Editing a minibinder against a DUF86 domain protein

The target is a DUF86 domain-containing protein from a Phycisphaerales bacterium. Its binding site is mostly helical, with some loop segments, and combines hydrophobic side chains with both acidic and basic ones.

Target sequence: MPHKRDDIVILADMLAFAQEVVEFVDGKSWDEYESDTQLRRAVERSVELIGEAARRISREFENSHPDIPWNKIIVQRHRLAHEYDVLDDGIIWSVAIKYVPELITQITPIIDQHTKKSDSTH

The starting design is an 87-residue minibinder: HSEESESDDKFEQELLLDFLETLLEERIAKSRSKERIERIVEAILKSLKAEFGMSEETVERIREAVANPSEYSPEEIRKILREFLQQ

Co-folded model of the target and the binder:
Amino acid sequence: MPHKRDDIVILADMLAFAQEVVEFVDGKSWDEYESDTQLRRAVERSVELIGEAARRISREFENSHPDIPWNKIIVQRHRLAHEYDVLDDGIIWSVAIKYVPELITQITPIIDQHTKKSDSTH
Amino acid sequence: HSEESESDDKFEQELLLDFLETLLEERIAKSRSKERIERIVEAILKSLKAEFGMSEETVERIREAVANPSEYSPEEIRKILREFLQQ
């Protein structure tokens, strides 16, 4: 059980960073994102933090939640070097507007379920 | 090596296609200048053709959509991109 509690703390960090990404891009178009260097840096950092946290998840937890795309979350940073900087920005934009909201829907129920289970074992 | 590289390539391909879809939707909505969108789309198409095997025929279909956005709906654009992704 201690490994599950550590993993839930890590998931909570991932959720917080994911919620930051959603908040940063809320109501933005690609055009606004491309022209706003401060916004791009904020999103890049929060996306990076999601991946850093995901690397700390135990293998046991990963194996019990195969519906979460752990490899995609962890690996995406290795593929951000392109000959055109705008392609790297566009890739991060696609992560922010599509895959981060999907991740939130996938991890929120897990956090909620473990919080209720922990309370009920009092 | 090549198995892990193929999985990463698949996800990168999906992300590039998602970005391309975004640009085409913005072009249809006329939210950005034609010239800037055309340059970015050409960079994406160069990558998709060279690295992921997009045919010249599909490249030209996408170019037509950028040049003539009133002749395409977002649903038609998604269909073109989905057909390529499922090859």
């Amino acid at each position: 059980m201690p490994h599950k509690r550590d993993d839930i703390v890590i998931l909570a960090d991932m959720l917080a960073f994911a919620q930051e990404v959603v908040e940063f891009v809320d109501g933005k178009s690609w055009d606004e994102y491309e022209s706003d260097t401060q916004l791009r840096r904020a999103v890049e950092r929060s996306v990076e933090l999601i991946g850093e946290a995901a690397r700390r998840i135990s293998r046991e937890f990963e194996n019990s939640h195969p519906d979460i795309p752990w490899n995609k979350i962890i690996v995406q940073r290795h593929r951000l070097a392109h000959e055109y900087d705008v392609l790297d920005d566009g890739i991060i934009w696609s992560v922010a507007i599509k895959y981060v909201p999907e991740l939130i829907t996938q991890i929120t129920p897990i956090i909620d379920q473990h919080t209720k289970k922990s309370d009920s074992t009092h | 090596h090549s198995e892990e590289s193929e999985s990463d390539d698949k996800f990168e391909q999906e992300l590039l296609l998602d970005f391309l879809e975004t640009l085409l939707e913005e072009r249809i909505a006329k939210s950005r200048s034609k010239e800037r969108i055309e340059r970015i789309v050409e960079a994406i198409l160069k990558s998709l053709k060279a690295e992921f095997g997009m045919s010249e025929e599909t490249v030209e279909r996408i170019r037509e959509a950028v040049a003539n956005p009133s002749e395409y709906s977002p649903e038609e654009i998604r269909k073109i991109l989905r057909e390529f992704l499922q090859q």

The binder meets the site mainly through two helices and the loop leading into the first. All structures and binding effects described here are computed predictions, not measurements. Every edit is to the binder, and each mutant is compared with the baseline, the best design up to that point.

The first mutant combines Ala43→Met and Ser70→Gln. Ala43, in the second helix, rests against target Tyr84, while Ser70 has no stable contact with the target. The pair is predicted to benefit binding and becomes the baseline. Met43 keeps target Tyr84 and also reaches target Leu87, whereas Gln70 stays out of contact. A longer nonpolar side chain plausibly fills spare room, though neither edit is tested alone.

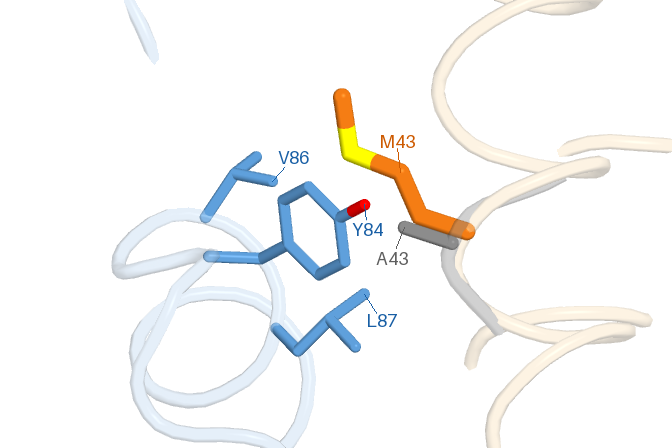
Ala43→Met beside target Tyr84, Val86 and Leu87, with the old side chain in gray, the new one in orange and target residues in blue. The close-ups each come from a single predicted structure, whose polar contacts are dashed; a bond that most other predictions lack is treated as absent in the text.

Phe19→Asp changes a first-helix residue that lies against target Trp30, Leu87 and Gly90, with its backbone hydrogen-bonded to target Ser94. The modelled hold is far looser, and the baseline stays. The mutant cannot be placed reliably on the target, probably because a small charged group is a poor substitute for a ring on this hydrophobic patch.

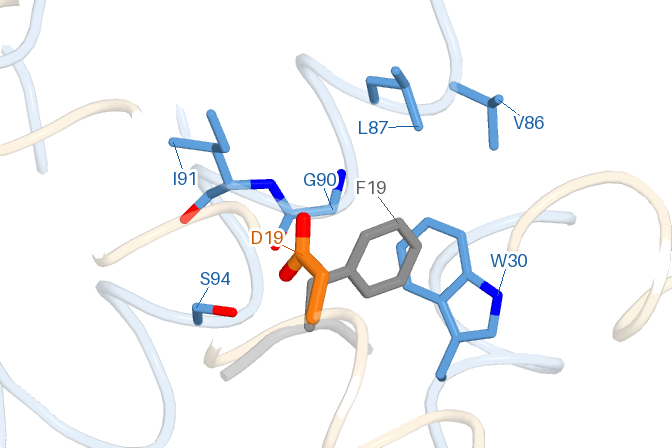
Phe19→Asp laid onto the earlier pose, near target Trp30, Leu87 and Gly90.

Phe11→Met comes with Lys46→Glu. Phe11, in the leading loop, touches target Lys72 and Tyr99, and Lys46, in the second helix, forms a salt bridge with target Glu83. On this prediction, binding would be about the same, so neither edit is kept. Met11 contacts target Asn71 and Lys72, while Glu46 gives up the bridge and only grazes target Tyr84. Either that bridge contributes little, or new packing of binder Glu14 and Leu15 against target Lys72 offsets it.

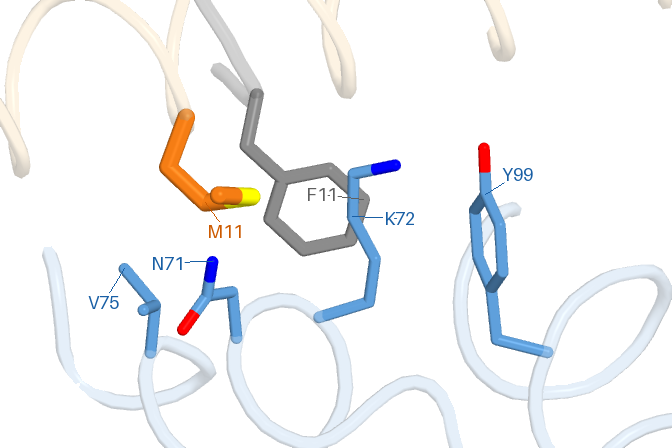
Phe11→Met with target Asn71, Lys72 and Tyr99.

Phe19→Gly removes the side chain that covers target Trp30, Leu87 and Gly90. Our model suggests that this greatly hinders recognition, and the baseline is unchanged. No dependable bound arrangement emerges. Glycine adds no charge, so losing the ring may be damaging enough, although glycine can also destabilize a helix.

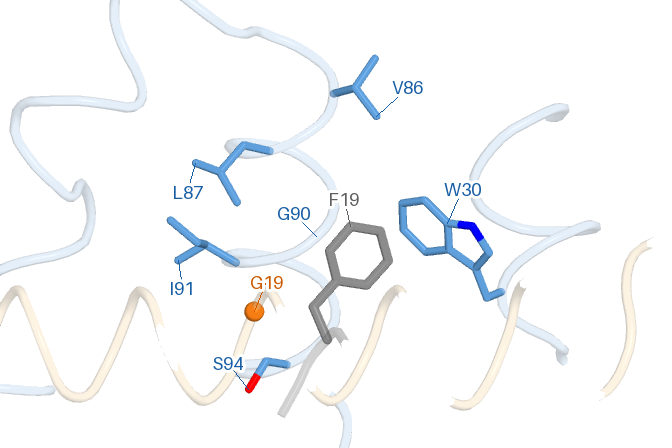
Phe19→Gly with target Trp30, Leu87 and Gly90.

Glu12→Asp shortens a loop residue that only brushes target His78 and Arg79. The predicted change in binding is an increase, and the edit is carried forward. The binder shifts, and Asp12 settles against target Lys72 in a salt bridge. Binder Phe11 leaves target Lys72 and Tyr99 for His78 and Leu80, and the backbone of binder Lys10 bonds to target His78. Since the charge is unchanged, the gain likely comes from geometry: an acid one carbon shorter seems to let the loop seat differently.

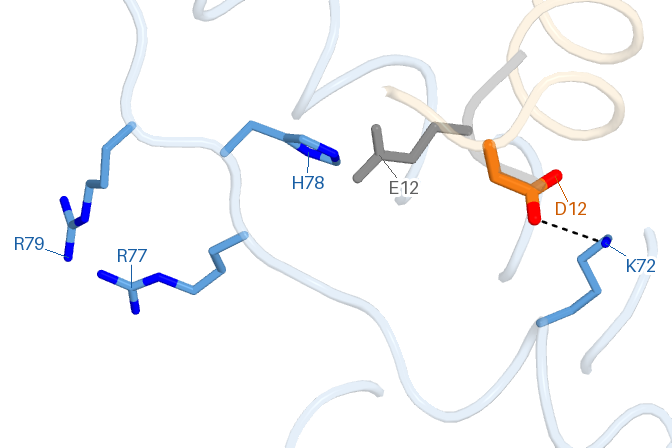
Glu12→Asp with target Lys72, His78 and Arg79.

Asp12→Leu and Ile40→Thr replace the acid paired with target Lys72 and a second-helix residue resting on target Val86. Together they are predicted to be highly detrimental to binding, and both are dropped. Leu12 turns to target Arg79 and Ile91, the pose shifts, and binder Lys10 and Phe11 release target His78. Thr40 still meets target Val86, but offers less nonpolar surface. Either the broken salt bridge or the more polar packing could be responsible.

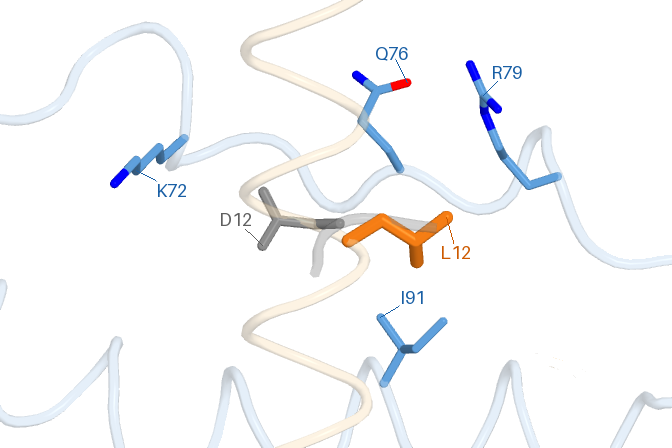
Asp12→Leu with target Lys72, Arg79 and Ile91.

Thr22→Val is paired with Ile40→Asn. Thr22, in the first helix, lightly touches target Trp30, Trp93 and Ile97, and Ile40 sits on target Val86. The computed grip is much looser, so the baseline stands. Val22 packs against target Ser94, Ile97 and Lys98, but Asn40 moves to target Trp30, and in the shifted pose binder Phe11 loses target His78 and Leu80. Both mutants with a polar residue at position 40 fare badly, which suggests a hydrophobic requirement without isolating it.

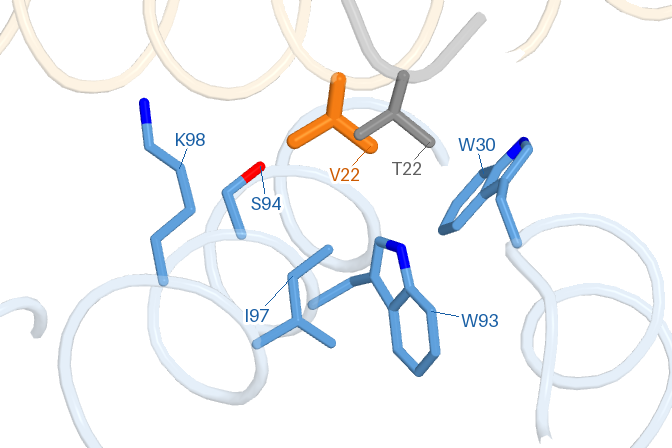
Thr22→Val with target Trp30, Ser94, Ile97 and Lys98.

Next come Phe19→Ser and Arg39→Lys. Phe19 covers the patch around target Trp30 and Leu87, while Arg39, in the second helix, skims target Glu83. The prediction is for far weaker binding, and the mutant is set aside. Ser19 touches only target Ile91, Lys39 meets target Val86, and binder Leu16 loses target Ile91. Given the other replacements of Phe19, the missing ring is a likelier cause than the conservative swap of positive residues.

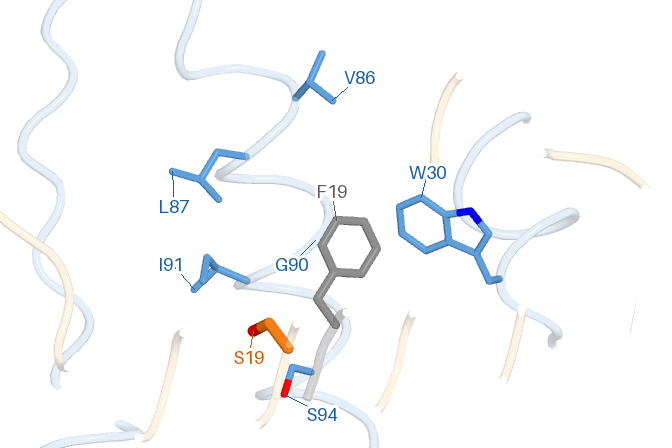
Phe19→Ser with target Trp30, Leu87 and Ile91.

Leu16→Asn and Phe19→Arg alter neighboring turns of the first helix, where Leu16 contacts target Ile91 and Phe19 contacts target Trp30, Leu87 and Gly90. The model suggests that recognition is severely hindered, and neither edit is retained. It finds no trustworthy placement for the binder. Arginine is large, so bulk alone may not suffice on this nonpolar surface, though the polar Asn16 could share the blame.

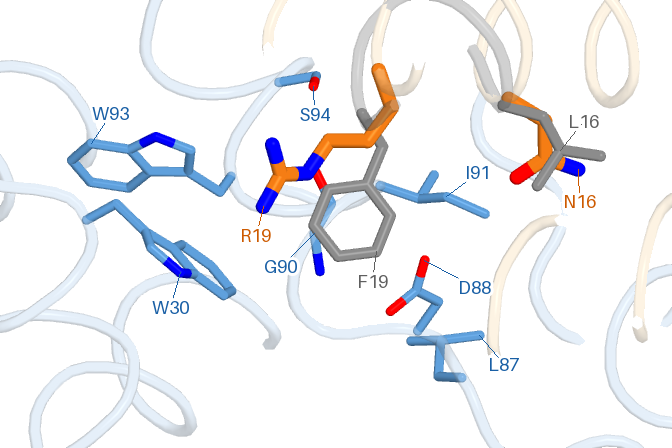
Phe19→Arg and Leu16→Asn with target Trp30, Leu87, Gly90 and Ile91.

Ile28→Lys, in the first helix, and Ser47→Val, in the second, change two residues with no persistent target contact. Predicted binding increases, and both join the baseline. Lys28 remains out of contact, and Val47 just reaches target Leu87. These contacts do little to explain the gain, and neither edit can be credited alone.

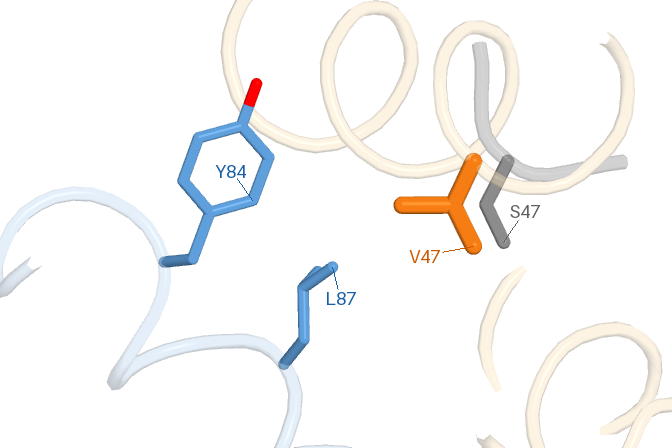
Ser47→Val with target Tyr84 and Leu87.

Asp12→Glu accompanies Lys46→Gly. Asp12 bridges to target Lys72, and Lys46 by now only grazes target Tyr84. The combination is expected to be detrimental to binding, so the baseline holds. Glu12 abandons the bridge for target His78 and Ile91, binder Lys10 and Phe11 lose target His78, and Gly46 makes no lasting contact. This agrees with the earlier preference for the shorter acid, although a glycine in the helix may add its own cost.

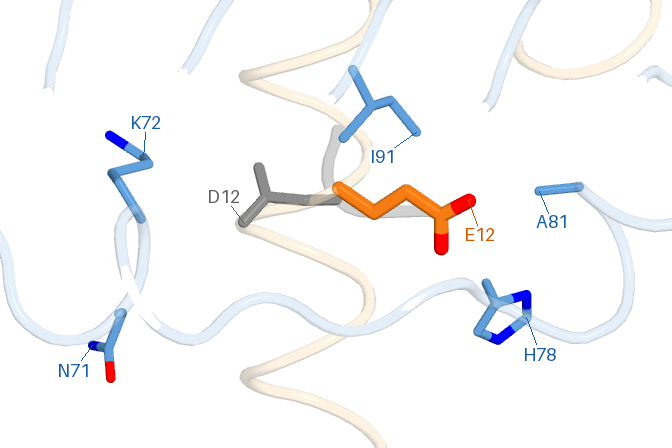
Asp12→Glu with target Lys72, His78 and Ile91.

Leu16→Phe enlarges the side chain resting on target Ile91. The modelled hold is looser, and leucine stays. Phe16 reaches both target Leu87 and Ile91, but binder Phe11 loses target Leu80 and Leu87, and binder Lys10 loses its backbone bond. The new ring appears to crowd the loop, so a contact gained at one position can cost more nearby.

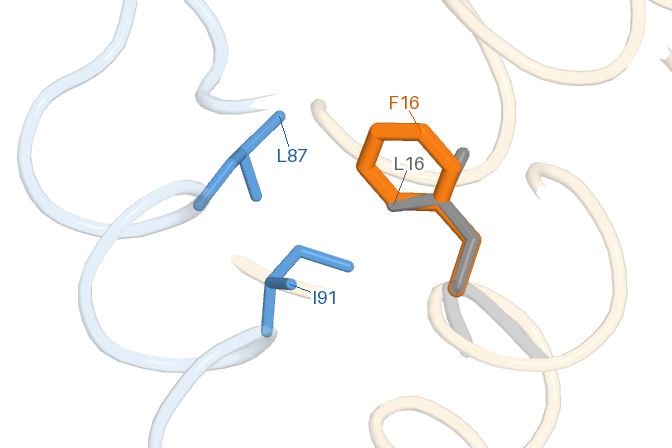
Leu16→Phe with target Leu87 and Ile91.

Leu16→Arg and Arg32→Ala change that same partner of target Ile91 and a loop residue between the helices that currently has no firm target contact. On this prediction, binding would be much weaker, and both edits are discarded. Arg16 leaves target Ile91 to hydrogen-bond with target His78, which binder Lys10 and Phe11 release. Ala32 scarcely touches target Asp31. Taken with the other variants, this suggests that position 16 suits a medium-sized nonpolar residue.

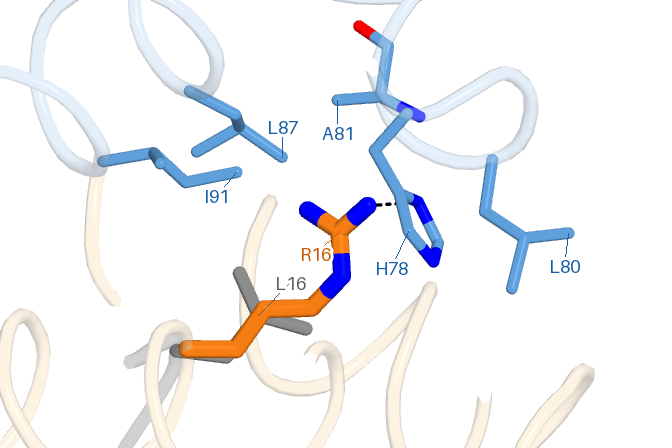
Leu16→Arg with target His78, Leu87 and Ile91.

Lys10→Gln removes a charge from the loop residue whose backbone bonds to target His78. Our model suggests that recognition is essentially unaffected, and the baseline keeps lysine. Gln10 makes the same bond. A contact made through the main chain probably depends little on which of these side chains is attached.

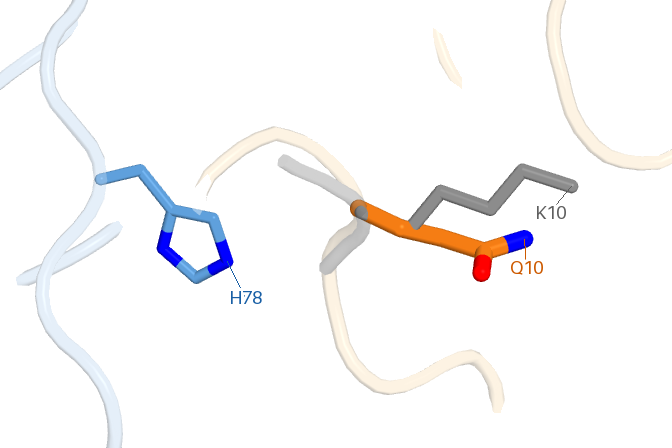
Lys10→Gln with target His78.

Glu4→Tyr alters a loop residue near the binder's amino terminus that has no settled target contact. Computed binding increases, and this mutant becomes the baseline. Tyr4 lies against target Tyr84 and forms a backbone-to-backbone hydrogen bond with target Ala81. Binder Ser5 and Glu6 now bond to the backbone of target Arg79. The aromatic ring may anchor the tail so that its neighbors can line up along the target's loop.

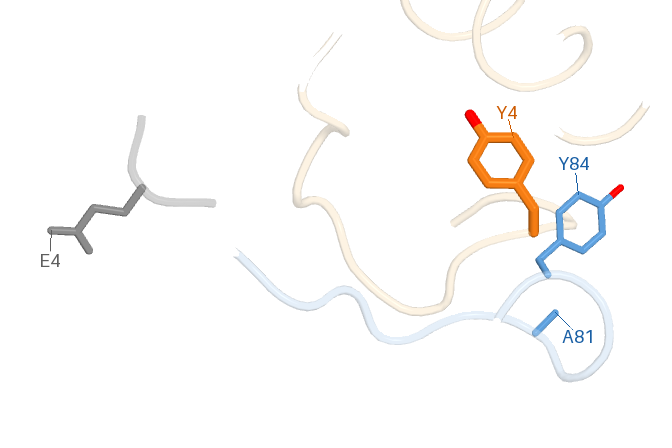
Glu4→Tyr with target Ala81 and Tyr84, the old binder laid onto the new pose.

Asp18→Arg is combined with Val47→Ala. Asp18, in the first helix, makes a salt bridge with target Lys98 and a hydrogen bond with target Tyr99, while Val47 brushes target Leu87. The pair is predicted to harm binding and is not adopted. Arg18 lies against target Ser94 and Lys98 without either polar bond, Ala47 falls out of contact, and binder Tyr4 and Ser5 lose their new attachments. Placing a positive charge beside a lysine is a plausible cause, though the smaller Ala47 may contribute.

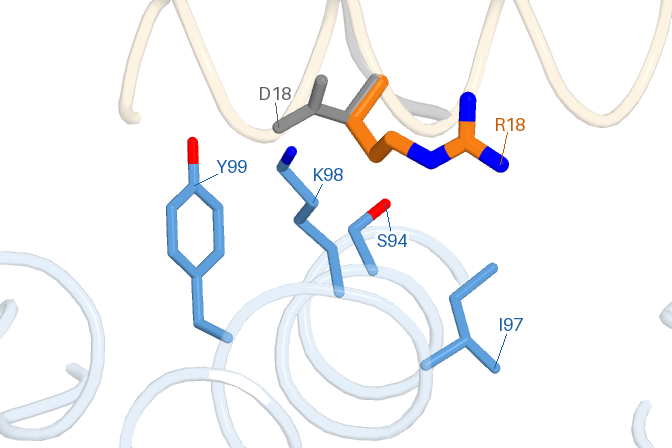
Asp18→Arg with target Ser94, Lys98 and Tyr99.

Asp9→Glu lengthens a loop residue that hydrogen-bonds to target Gln76. The predicted hold is neither appreciably tighter nor looser, so aspartate remains. Glu9 keeps the bond and adds some packing against the same residue. Unlike position 12, this position seems to accept either length of acid.

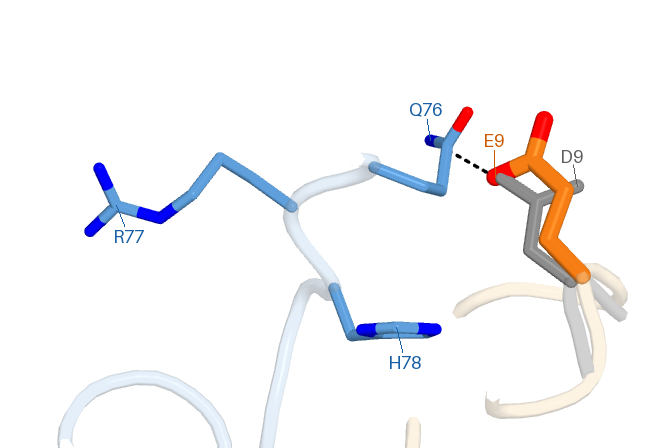
Asp9→Glu with target Gln76, Arg77 and His78.

Arg36→Glu reverses the charge of a second-helix residue that forms a salt bridge with target Glu34. By this prediction, binding would be weaker, and arginine is retained. Glu36 puts one negative charge near another, and repulsion is the likely penalty, even though binder Arg32 takes over a bridge to target Glu34. Binder Tyr4 and Ser5 also lose contacts.

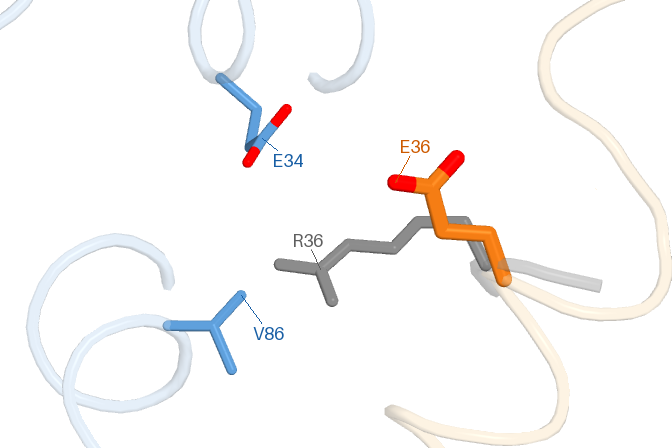
Arg36→Glu with target Glu34 and Val86.

Glu26→Ile changes a first-helix residue that leans on target Trp30 and hydrogen-bonds to the backbone of target Trp30 and Asp31. The model suggests that this hinders recognition, and the baseline stays. Ile26 still touches the tryptophan, but its hydrocarbon side chain cannot accept hydrogen bonds, which probably accounts for the loss. Binder Tyr4 and Ser5 again come away, for reasons the local contacts do not reveal.

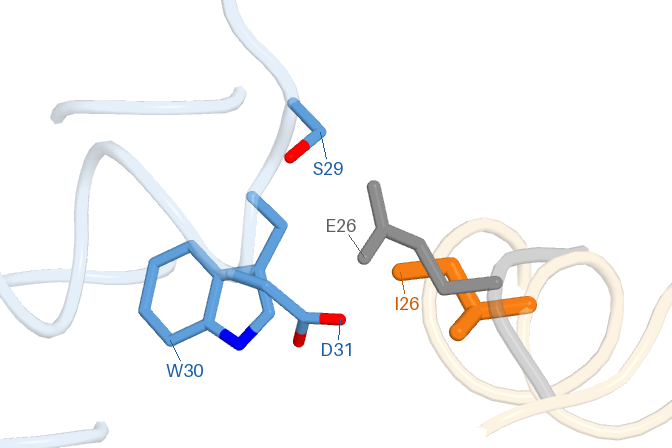
Glu26→Ile with target Ser29, Trp30 and Asp31.

The best design overall carries Glu4→Tyr, Glu12→Asp, Ile28→Lys, Ala43→Met, Ser47→Val and Ser70→Gln. It is predicted to bind far better than the starting design, and its interface is modelled with confidence.

Final sequence: HSEYSESDDKFDQELLLDFLETLLEERKAKSRSKERIERIVEMILKVLKAEFGMSEETVERIREAVANPQEYSPEEIRKILREFLQQ

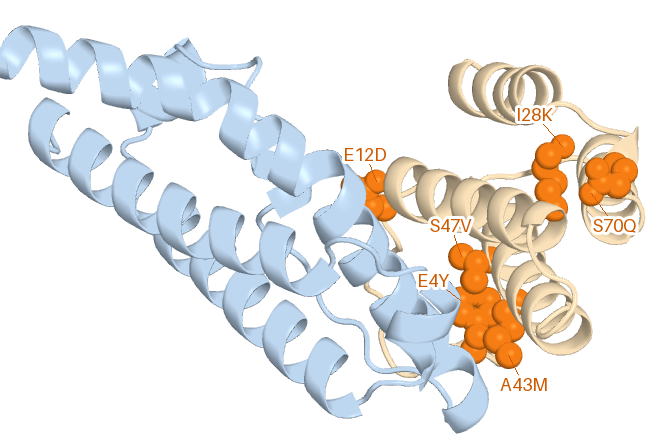
The whole final complex, with the target in pale blue, the binder in pale orange and the side chains that differ from the start as orange spheres.

Against this target, the predictions favor a hydrophobic center built around binder Phe19, which covers target Trp30, Leu87 and Gly90. Beside it, they prefer leucine at binder position 16 for target Ile91. Nonpolar Ile40 and Met43 in the binder appear to suit target Val86, Tyr84 and Leu87, although that evidence comes from paired edits.

Around this center, they favor matched polar partners: the short acid Asp12 for target Lys72, Glu26 for the backbone of target Trp30 and Asp31, Arg36 for target Glu34 and, less certainly, Asp18 for target Lys98 and Tyr99. A tyrosine at binder position 4 extends the interface along target Ala81 and Tyr84, while binder positions 9 and 10 tolerate the polar swaps tried. The predictions argue against small or polar residues in the hydrophobic center, extra bulk at position 16, like charges facing each other, and edits that pull the binder's leading loop away from the target loop running from His78 to Ala81.